Interviewer: How does a nanobody grip a mostly helical surface where a few hydrophobic side chains lie among glutamates and glutamines? That is the problem at this site on prophage integrase IntA from Pseudidiomarina.

The target sequence is: MPRNTKPLSAREVSEAKPKDKEYNLSDGQGLHLRVKPSGKRVWIFNYFEPFTKRRRNLTLGTFPDLSLALAREKRQQNRELLAQDIDPISHRDEQFETKRAAANNTFKAGRV

The starting nanobody, numbered sequentially along its chain, is: QVQLVESGGALVQPGGSLRLSCAASGFAVSNRYMRWYRQAPGKEREWVAGMFSISGSTSYEDSVKGRFTISRDDARNTVYLQMNSLKPEDTAVYYCNVLLRRNYWGQGTQVTVSS

In silico complex, binder last:
């Protein structure tokens, strides 16, 4: 992911049109807007997992429900997690697993 | 040495308030994503709240939003959890957490909300 990518304008985001294949518009520092052939526009945070160094994509939300400004805020939060060796996807899964376990009344013993 | 010490847990009536403290040593709370977790008897430990170091942004588990507030005092190297409108389902041992090279946990502080 290039660190020197020119930031997106609100106009570029709102005017992004679908093409035959999905494509990405980069806002820099791992944030990009994925434009699908259907016209769906999805905010993606691309990063390297701290332990495995594997490239990962975290879906942040769909434009316009998640604005460019809010997507940038989520990018900053995830970059803070990475700077502290916390994997953003694992953090999200921990939060989701808590909600799922409560809803399903599933017992799970875990310690770290 | 890294150490986290929780305090402030008590027995309270429903609708009451408590303020939990997590005194940290061996690192600066202002430089780390600090979290509160809780564990009720026989249940999984669950995430409650987190505070980002750089932005100061906070996030909360859905059932505590609007009732609980995480904060910190950098001069005292202490993280707080203000708990208002307490309910019986908030009864748990509350833990403060930080990830450095590994997860560090305190011994926890018991909060009991009697019906």
């Amino acid at each position: 992911m290039p660190r020197n990518t020119k930031p997106l304008s609100a106009r570029e985001v709102s005017e992004a049109k679908p093409k035959d294949k999905e494509y990405n518009l980069s806002d820099g520092q791992g944030l990009h807007l994925r434009v699908k052939p259907s016209g769906k526009r999805v905010w993606i945070f691309n990063y390297f997992e701290p332990f495995t160094k594997r490239r990962r994509n975290l879906t942040l939300g769909t434009f316009p429900d998640l604005s460019l400004a809010l997507a940038r805020e989520k990018r900053q939060q995830n970059r803070e997690l990475l700077a502290q060796d916390i994997d953003p996807i694992s953090h999200r899964d921990e939060q989701f697993e808590t909600k799922r376990a409560a809803a399903n009344n599933t017992f799970k013993a875990g310690r770290v | 040495q890294v150490q986290l010490v929780e305090s402030g847990g008590a027995l309270v009536q429903p609708g009451g308030s408590l303020r939990l403290s997590c005194a940290a040593s061996g690192f600066a709370v202002s430089n780390r994503y600090m979290r509160w977790y809780r564990q009720a008897p026989g249940k999984e430990r669950e995430w409650v709240a987190g505070m980002f170091s750089i932005s100061g942004s906070t996030s909360y588990e859905d059932s505590v939003k609007g009732r609980f507030t995480i904060s910190r005092d950098d001069a005292r190297n202490t993280v707080y959890l203000q708990m208002n409108s307490l309910k019986p389902e908030d009864t748990a041992v509350y833990y403060c957490n930080v990830l450095l090279r590994r997860n560090y946990w305190g011994q926890g502080t018991q909060v009991t909300v009697s019906s």

Designer: It has to cover the greasy atoms while giving their polar neighbours partners to replace water. Every structure and binding effect here is a computed estimate, presumably sensible but never measured.

Interviewer: What happens with Y33->I in CDR1 and F52->H in CDR2?

Designer: That candidate comes out behind the start in the prediction, with no reliable pose. Binder Y33 lies against target L81, I86 and H91 and hydrogen-bonds to H91, while binder F52 covers target Q77, E80 and L81. Replacing either ring could uncover this patch.

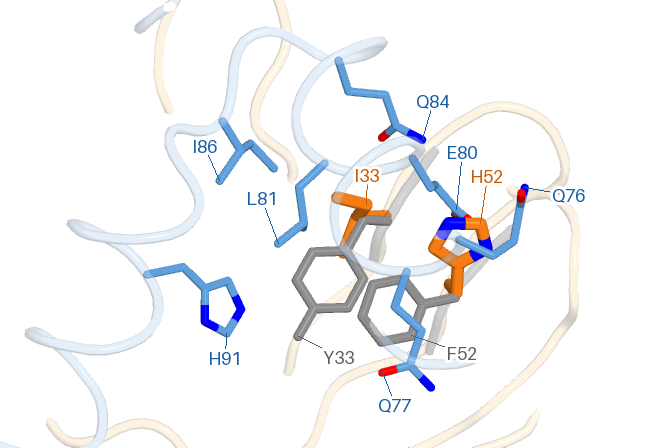
Y33->I and F52->H overlaid on the earlier pose, with old side chains gray, new ones orange, and target residues including L81 and H91 blue. Only one of the repeated predictions is pictured each time, with dashes for its possible hydrogen bonds; some don't hold up in repeat predictions, and the text doesn't count them.

Interviewer: And R32->P in CDR1?

Designer: It is expected to be a weaker binder. Binder R32 rests on target Q84. Proline removes that long side chain and restricts the backbone, though the modelled placement is too uncertain to show which matters.

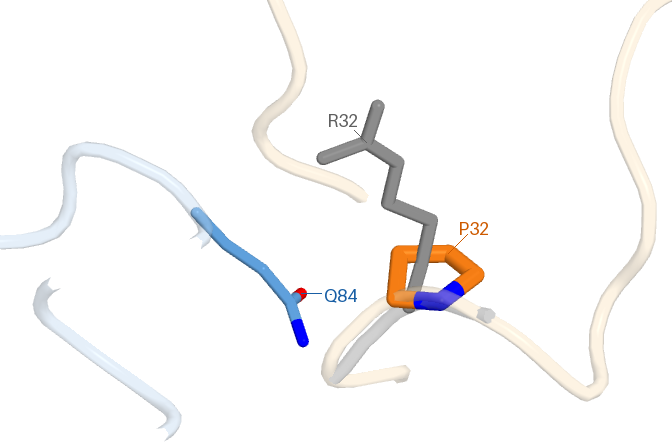
R32->P overlaid on the earlier pose beside target Q84.

Interviewer: What about R32->K with Y33->F?

Designer: The pair falls behind in the prediction and has no settled pose. Charge and ring survive, but phenylalanine lacks a hydroxyl to offer target H91, and lysine lacks arginine's flat end near target Q84. Either difference might count.

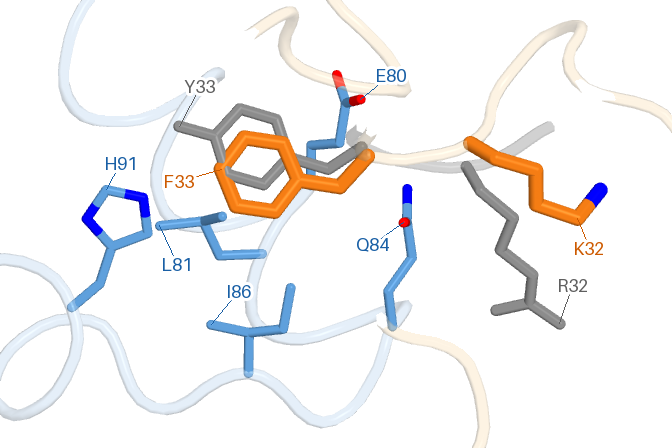
R32->K and Y33->F overlaid near target Q84, I86 and H91.

Interviewer: How do Y33->V and F52->N fare?

Designer: Weaker binding is predicted. No dependable pose emerges, but two smaller side chains would presumably cover target L81 less well than the rings do.

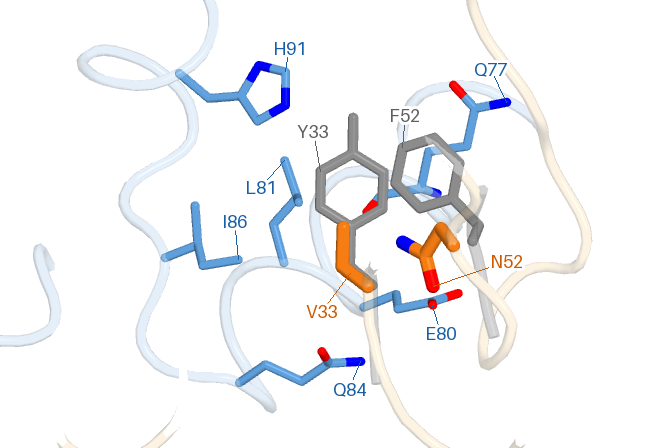
Y33->V and F52->N overlaid near target E80, L81 and H91.

Interviewer: Suppose CDR1 takes N31->P and R32->L?

Designer: This comes out behind in the prediction. Binder N31 only grazes target Q84, whereas R32 packs against it. The variant cannot be placed reliably, so loop strain and lost packing both remain possible.

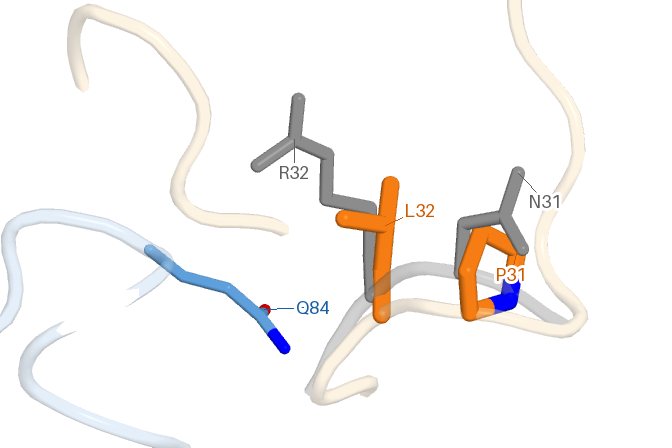
N31->P and R32->L overlaid beside target Q84.

Interviewer: And R32->A alone?

Designer: Expect a weaker binder, so the start remains the current lead. The pose is uncertain, but alanine imposes none of proline's constraint, suggesting that arginine's reach toward target Q84 is itself useful.

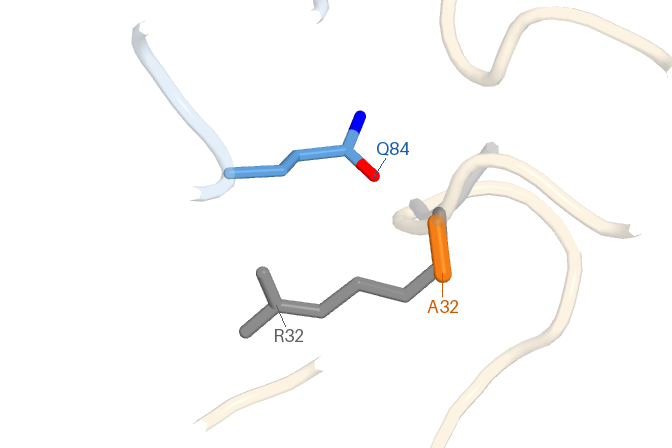
R32->A overlaid next to target Q84.

Interviewer: What does L99->H do in CDR3?

Designer: It comes out ahead in the prediction and becomes the current lead. Leucine lies against target I86; histidine keeps that contact, packs against target D85 and hydrogen-bonds to its backbone. A side chain that both packs and bonds may suit this loop. The pose also shifts, with binder S57 gaining a hydrogen bond to target E73 and binder Y33 leaving target I86, so the benefit may not be entirely local.

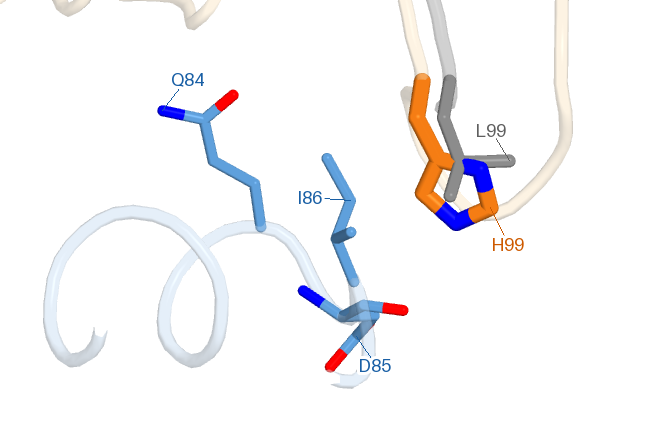
L99->H with target Q84, D85 and I86.

Interviewer: On that background, what about S53->V in CDR2?

Designer: Binding is expected to weaken. Binder S53 hydrogen-bonds to target E80 through both backbone and side chain. Valine has no hydroxyl and adds bulk, a plausible cause, although no clear pose confirms it.

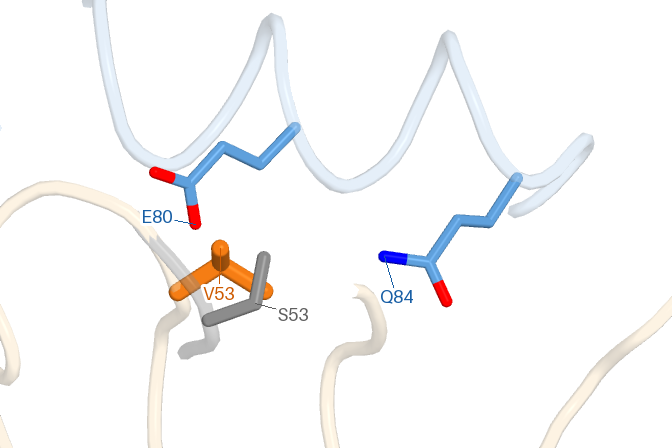
S53->V with target E80 and Q84.

Interviewer: And S53->H together with H99->Q?

Designer: That lands far behind in the prediction, without a trustworthy pose. It removes both the hydroxyl facing target E80 and the ring against target D85 and I86, and their costs cannot be separated.

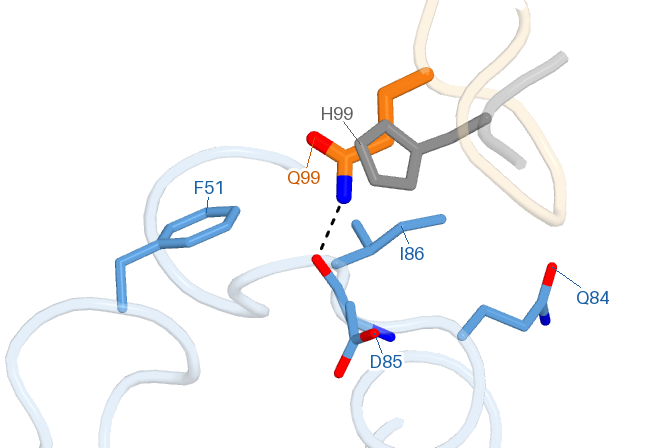
H99->Q with target Q84, D85 and I86.

Interviewer: What does F52->N do by itself?

Designer: A much weaker binder is expected. Its placement is unresolved, but small, polar asparagine probably cannot replace the phenyl ring spanning target Q77, E80 and L81. Even polar residues offer carbon chains for a ring to lie on.

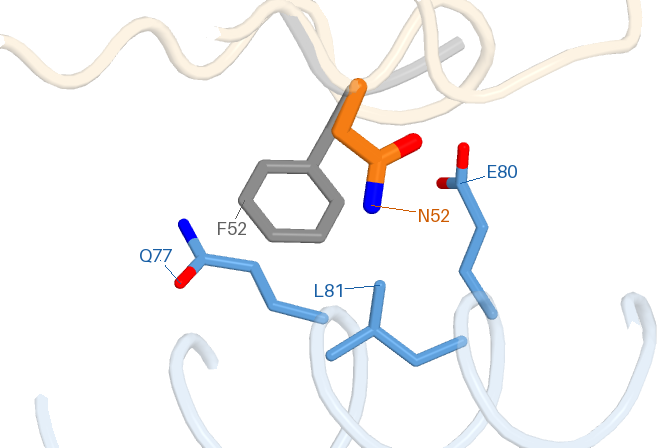
F52->N overlaid near target Q77, E80 and L81.

Interviewer: How about A28->S in CDR1 with H99->L?

Designer: The prediction puts it behind the current lead, with no firm pose. Binder A28 has no consistent target contact, while restoring leucine gives up histidine's bond to the target D85 backbone. The reversal is the likelier cause.

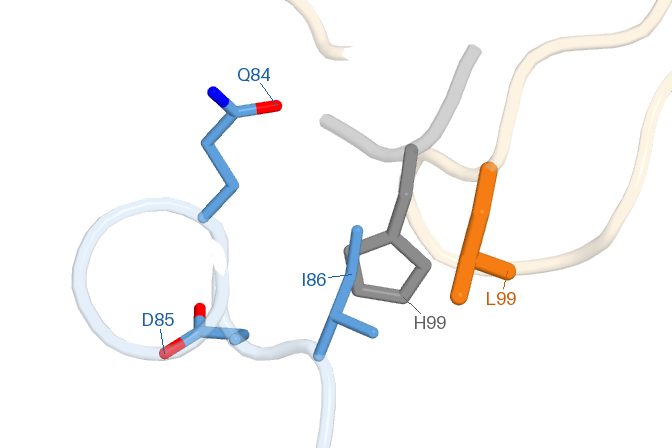
H99->L beside target Q84, D85 and I86.

Interviewer: And R35->K in CDR1 with S55->R in CDR2?

Designer: This candidate is expected to bind more weakly. Binder R35 forms a salt bridge with target E94, and binder S55 skims target Q76 and E80. Lysine's shorter reach or arginine's bulk could interfere, but there is no reliable pose to judge from.

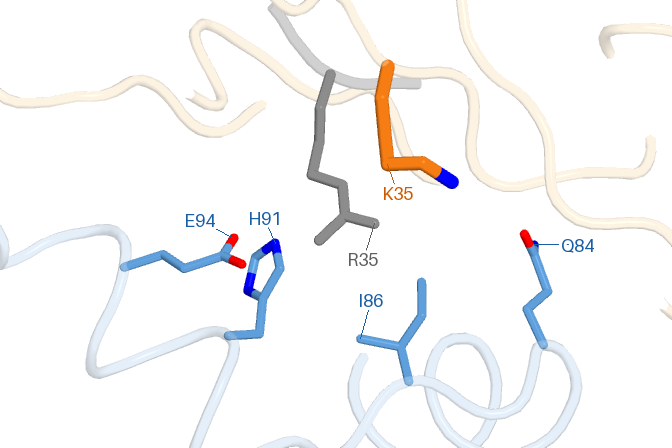
R35->K with target I86, H91 and E94.

Interviewer: What comes of V98->L and H99->R in CDR3?

Designer: Stronger binding is predicted, and both mutations carry forward. Binder L98 brushes target Q84, where valine has no steady contact. Binder R99 gives up histidine's contacts with target D85, stays against I86 and makes a backbone hydrogen bond to Q84. As the pose shifts, binder Y33 regains target I86 and adds packing and a backbone hydrogen bond with target E80. That reseating may explain the gain, which belongs to the pair.

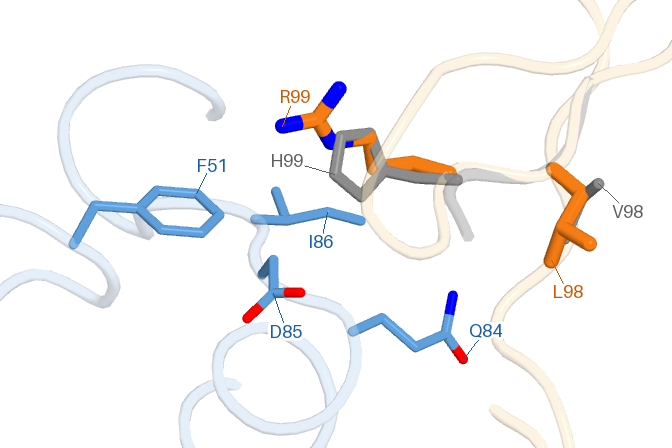
V98->L and H99->R with target F51, Q84, D85 and I86.

Interviewer: What about I54->R in CDR2 and R101->Y in CDR3?

Designer: They come out behind in the prediction. Binder R54 packs against and hydrogen-bonds to target Q76, which isoleucine only grazes. However, binder Y101 loses arginine's light touch on target Q84, and binder L100 stops packing there. Those losses may outweigh the new bond.

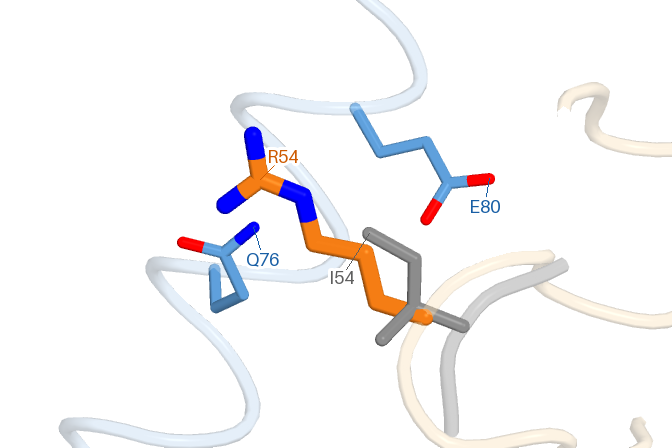
I54->R with target Q76 and E80.

Interviewer: And S59->R in CDR2 with R101->W?

Designer: Far weaker binding is expected, and no convincing pose appears. Binder S59 only skims target Q95, as binder R101 does target Q84 and D85. Such light contacts do not explain so large a drop.

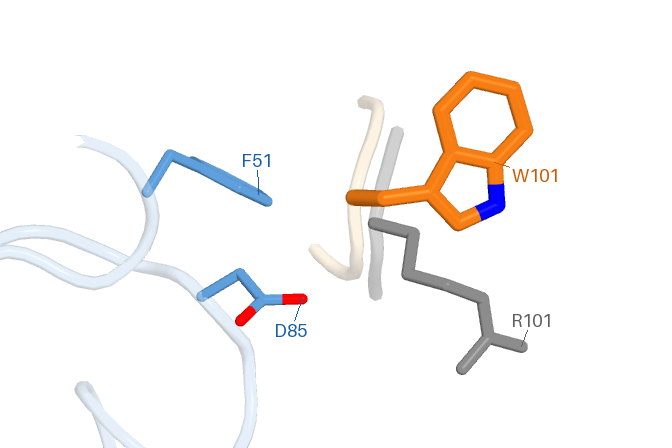
R101->W overlaid near target F51 and D85.

Interviewer: What if S59->R comes with Y33->K?

Designer: That falls far behind in the prediction, with its placement unresolved. Lysine is unlikely to reproduce tyrosine's broad contact with target E80, L81, I86 and H91. Still, both candidates containing S59->R fare badly, so it may share the blame.

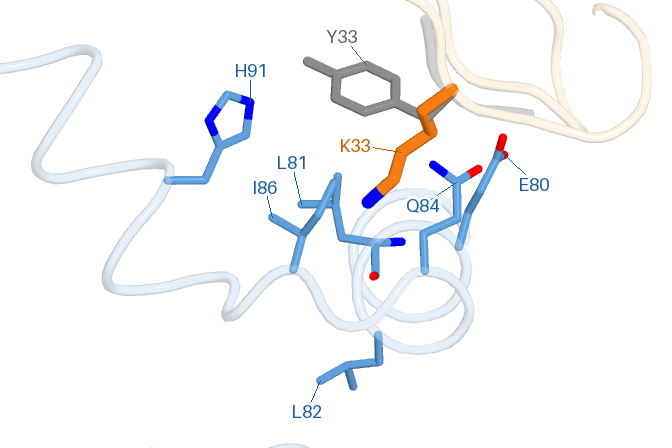
Y33->K overlaid among target E80, L81, I86 and H91.

Interviewer: How do I54->H and S59->I fare?

Designer: This is expected to be a stronger binder, and it becomes the current lead. Binder H54 grazes target Q76 and E80 as isoleucine does, and binder I59 brushes target H91 as well as Q95. Meanwhile, binder R35 loses its salt bridge to target E94. These contacts leave the gain unexplained.

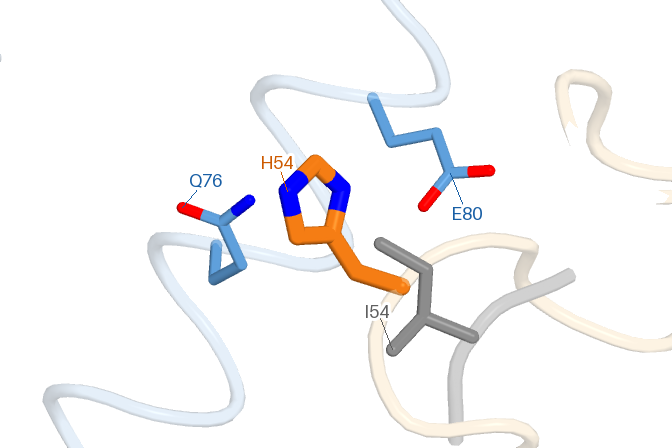
I54->H with target Q76 and E80.

Interviewer: What happens with F52->H and R101->H?

Designer: The prediction puts that candidate far behind the current lead, with no dependable pose. Histidine keeps a ring at binder position 52, but a smaller, more polar one that may cover target Q77, E80 and L81 poorly. Binder R101 only brushes target Q84 and D85, though its replacement could contribute too.

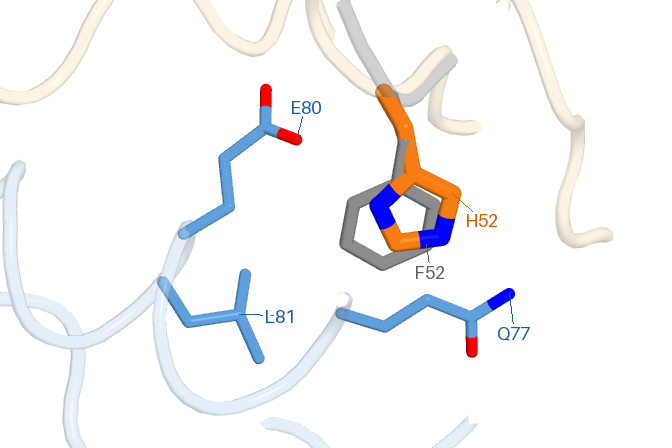
F52->H overlaid near target Q77, E80 and L81.

Interviewer: And R32->Y with R99->L?

Designer: The pair comes out behind in the prediction. Binder Y32 still rests on target Q84, and binder L99 keeps both the packing on target I86 and the backbone bond to Q84. Binder L100, however, loses its packing against target Q84, which may account for the decline.

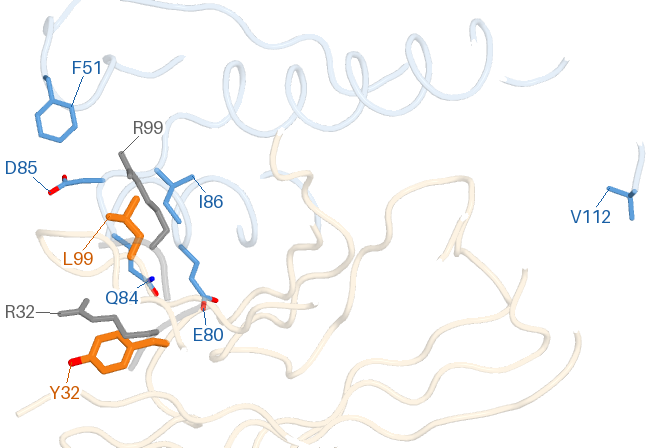
R32->Y and R99->L with target Q84, D85 and I86.

Interviewer: Which design is best overall?

Designer: The one carrying I54->H, S59->I, V98->L and L99->R. It comes out far ahead of the start in the prediction, with moderate confidence in its modelled interface.

Its sequence is: QVQLVESGGALVQPGGSLRLSCAASGFAVSNRYMRWYRQAPGKEREWVAGMFSHSGSTIYEDSVKGRFTISRDDARNTVYLQMNSLKPEDTAVYYCNLRLRRNYWGQGTQVTVSS

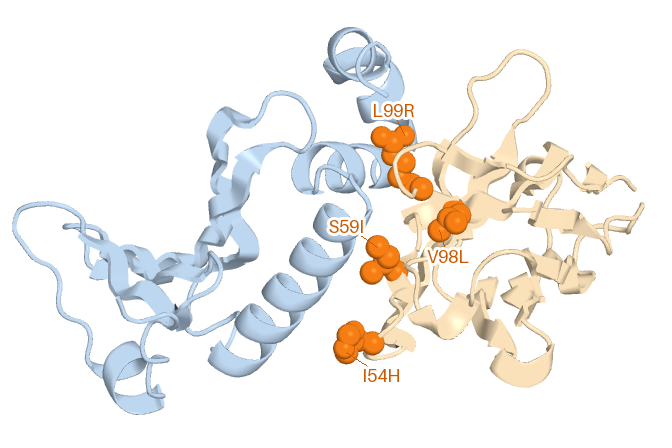
The whole final complex, with the target pale blue, the binder pale orange, and side chains that differ from the start as orange spheres.

Interviewer: So what does this target want from a binder?

Designer: The predictions favor two aromatic anchors: binder Y33 across target E80, L81, I86 and H91, with a hydroxyl for H91, and hydrophobic binder F52 over target Q77, E80 and L81. Beside them, they favor a small hydrogen-bond donor, binder S53, facing target E80, and the long side chain of binder R32 on target Q84. In CDR3, binder R99 lies along target I86 while binder L100 covers target Q84. The framework helps too, with binder Y37 and W47 against the target helix around E94.

They disfavor replacing either anchor, shortening binder R32 or removing the hydroxyl of binder S53. Arginine at binder position 59 and rings at 101 also look unpromising, though those appear only in paired mutations. The modelled gains come from keeping the central residues and varying those around them.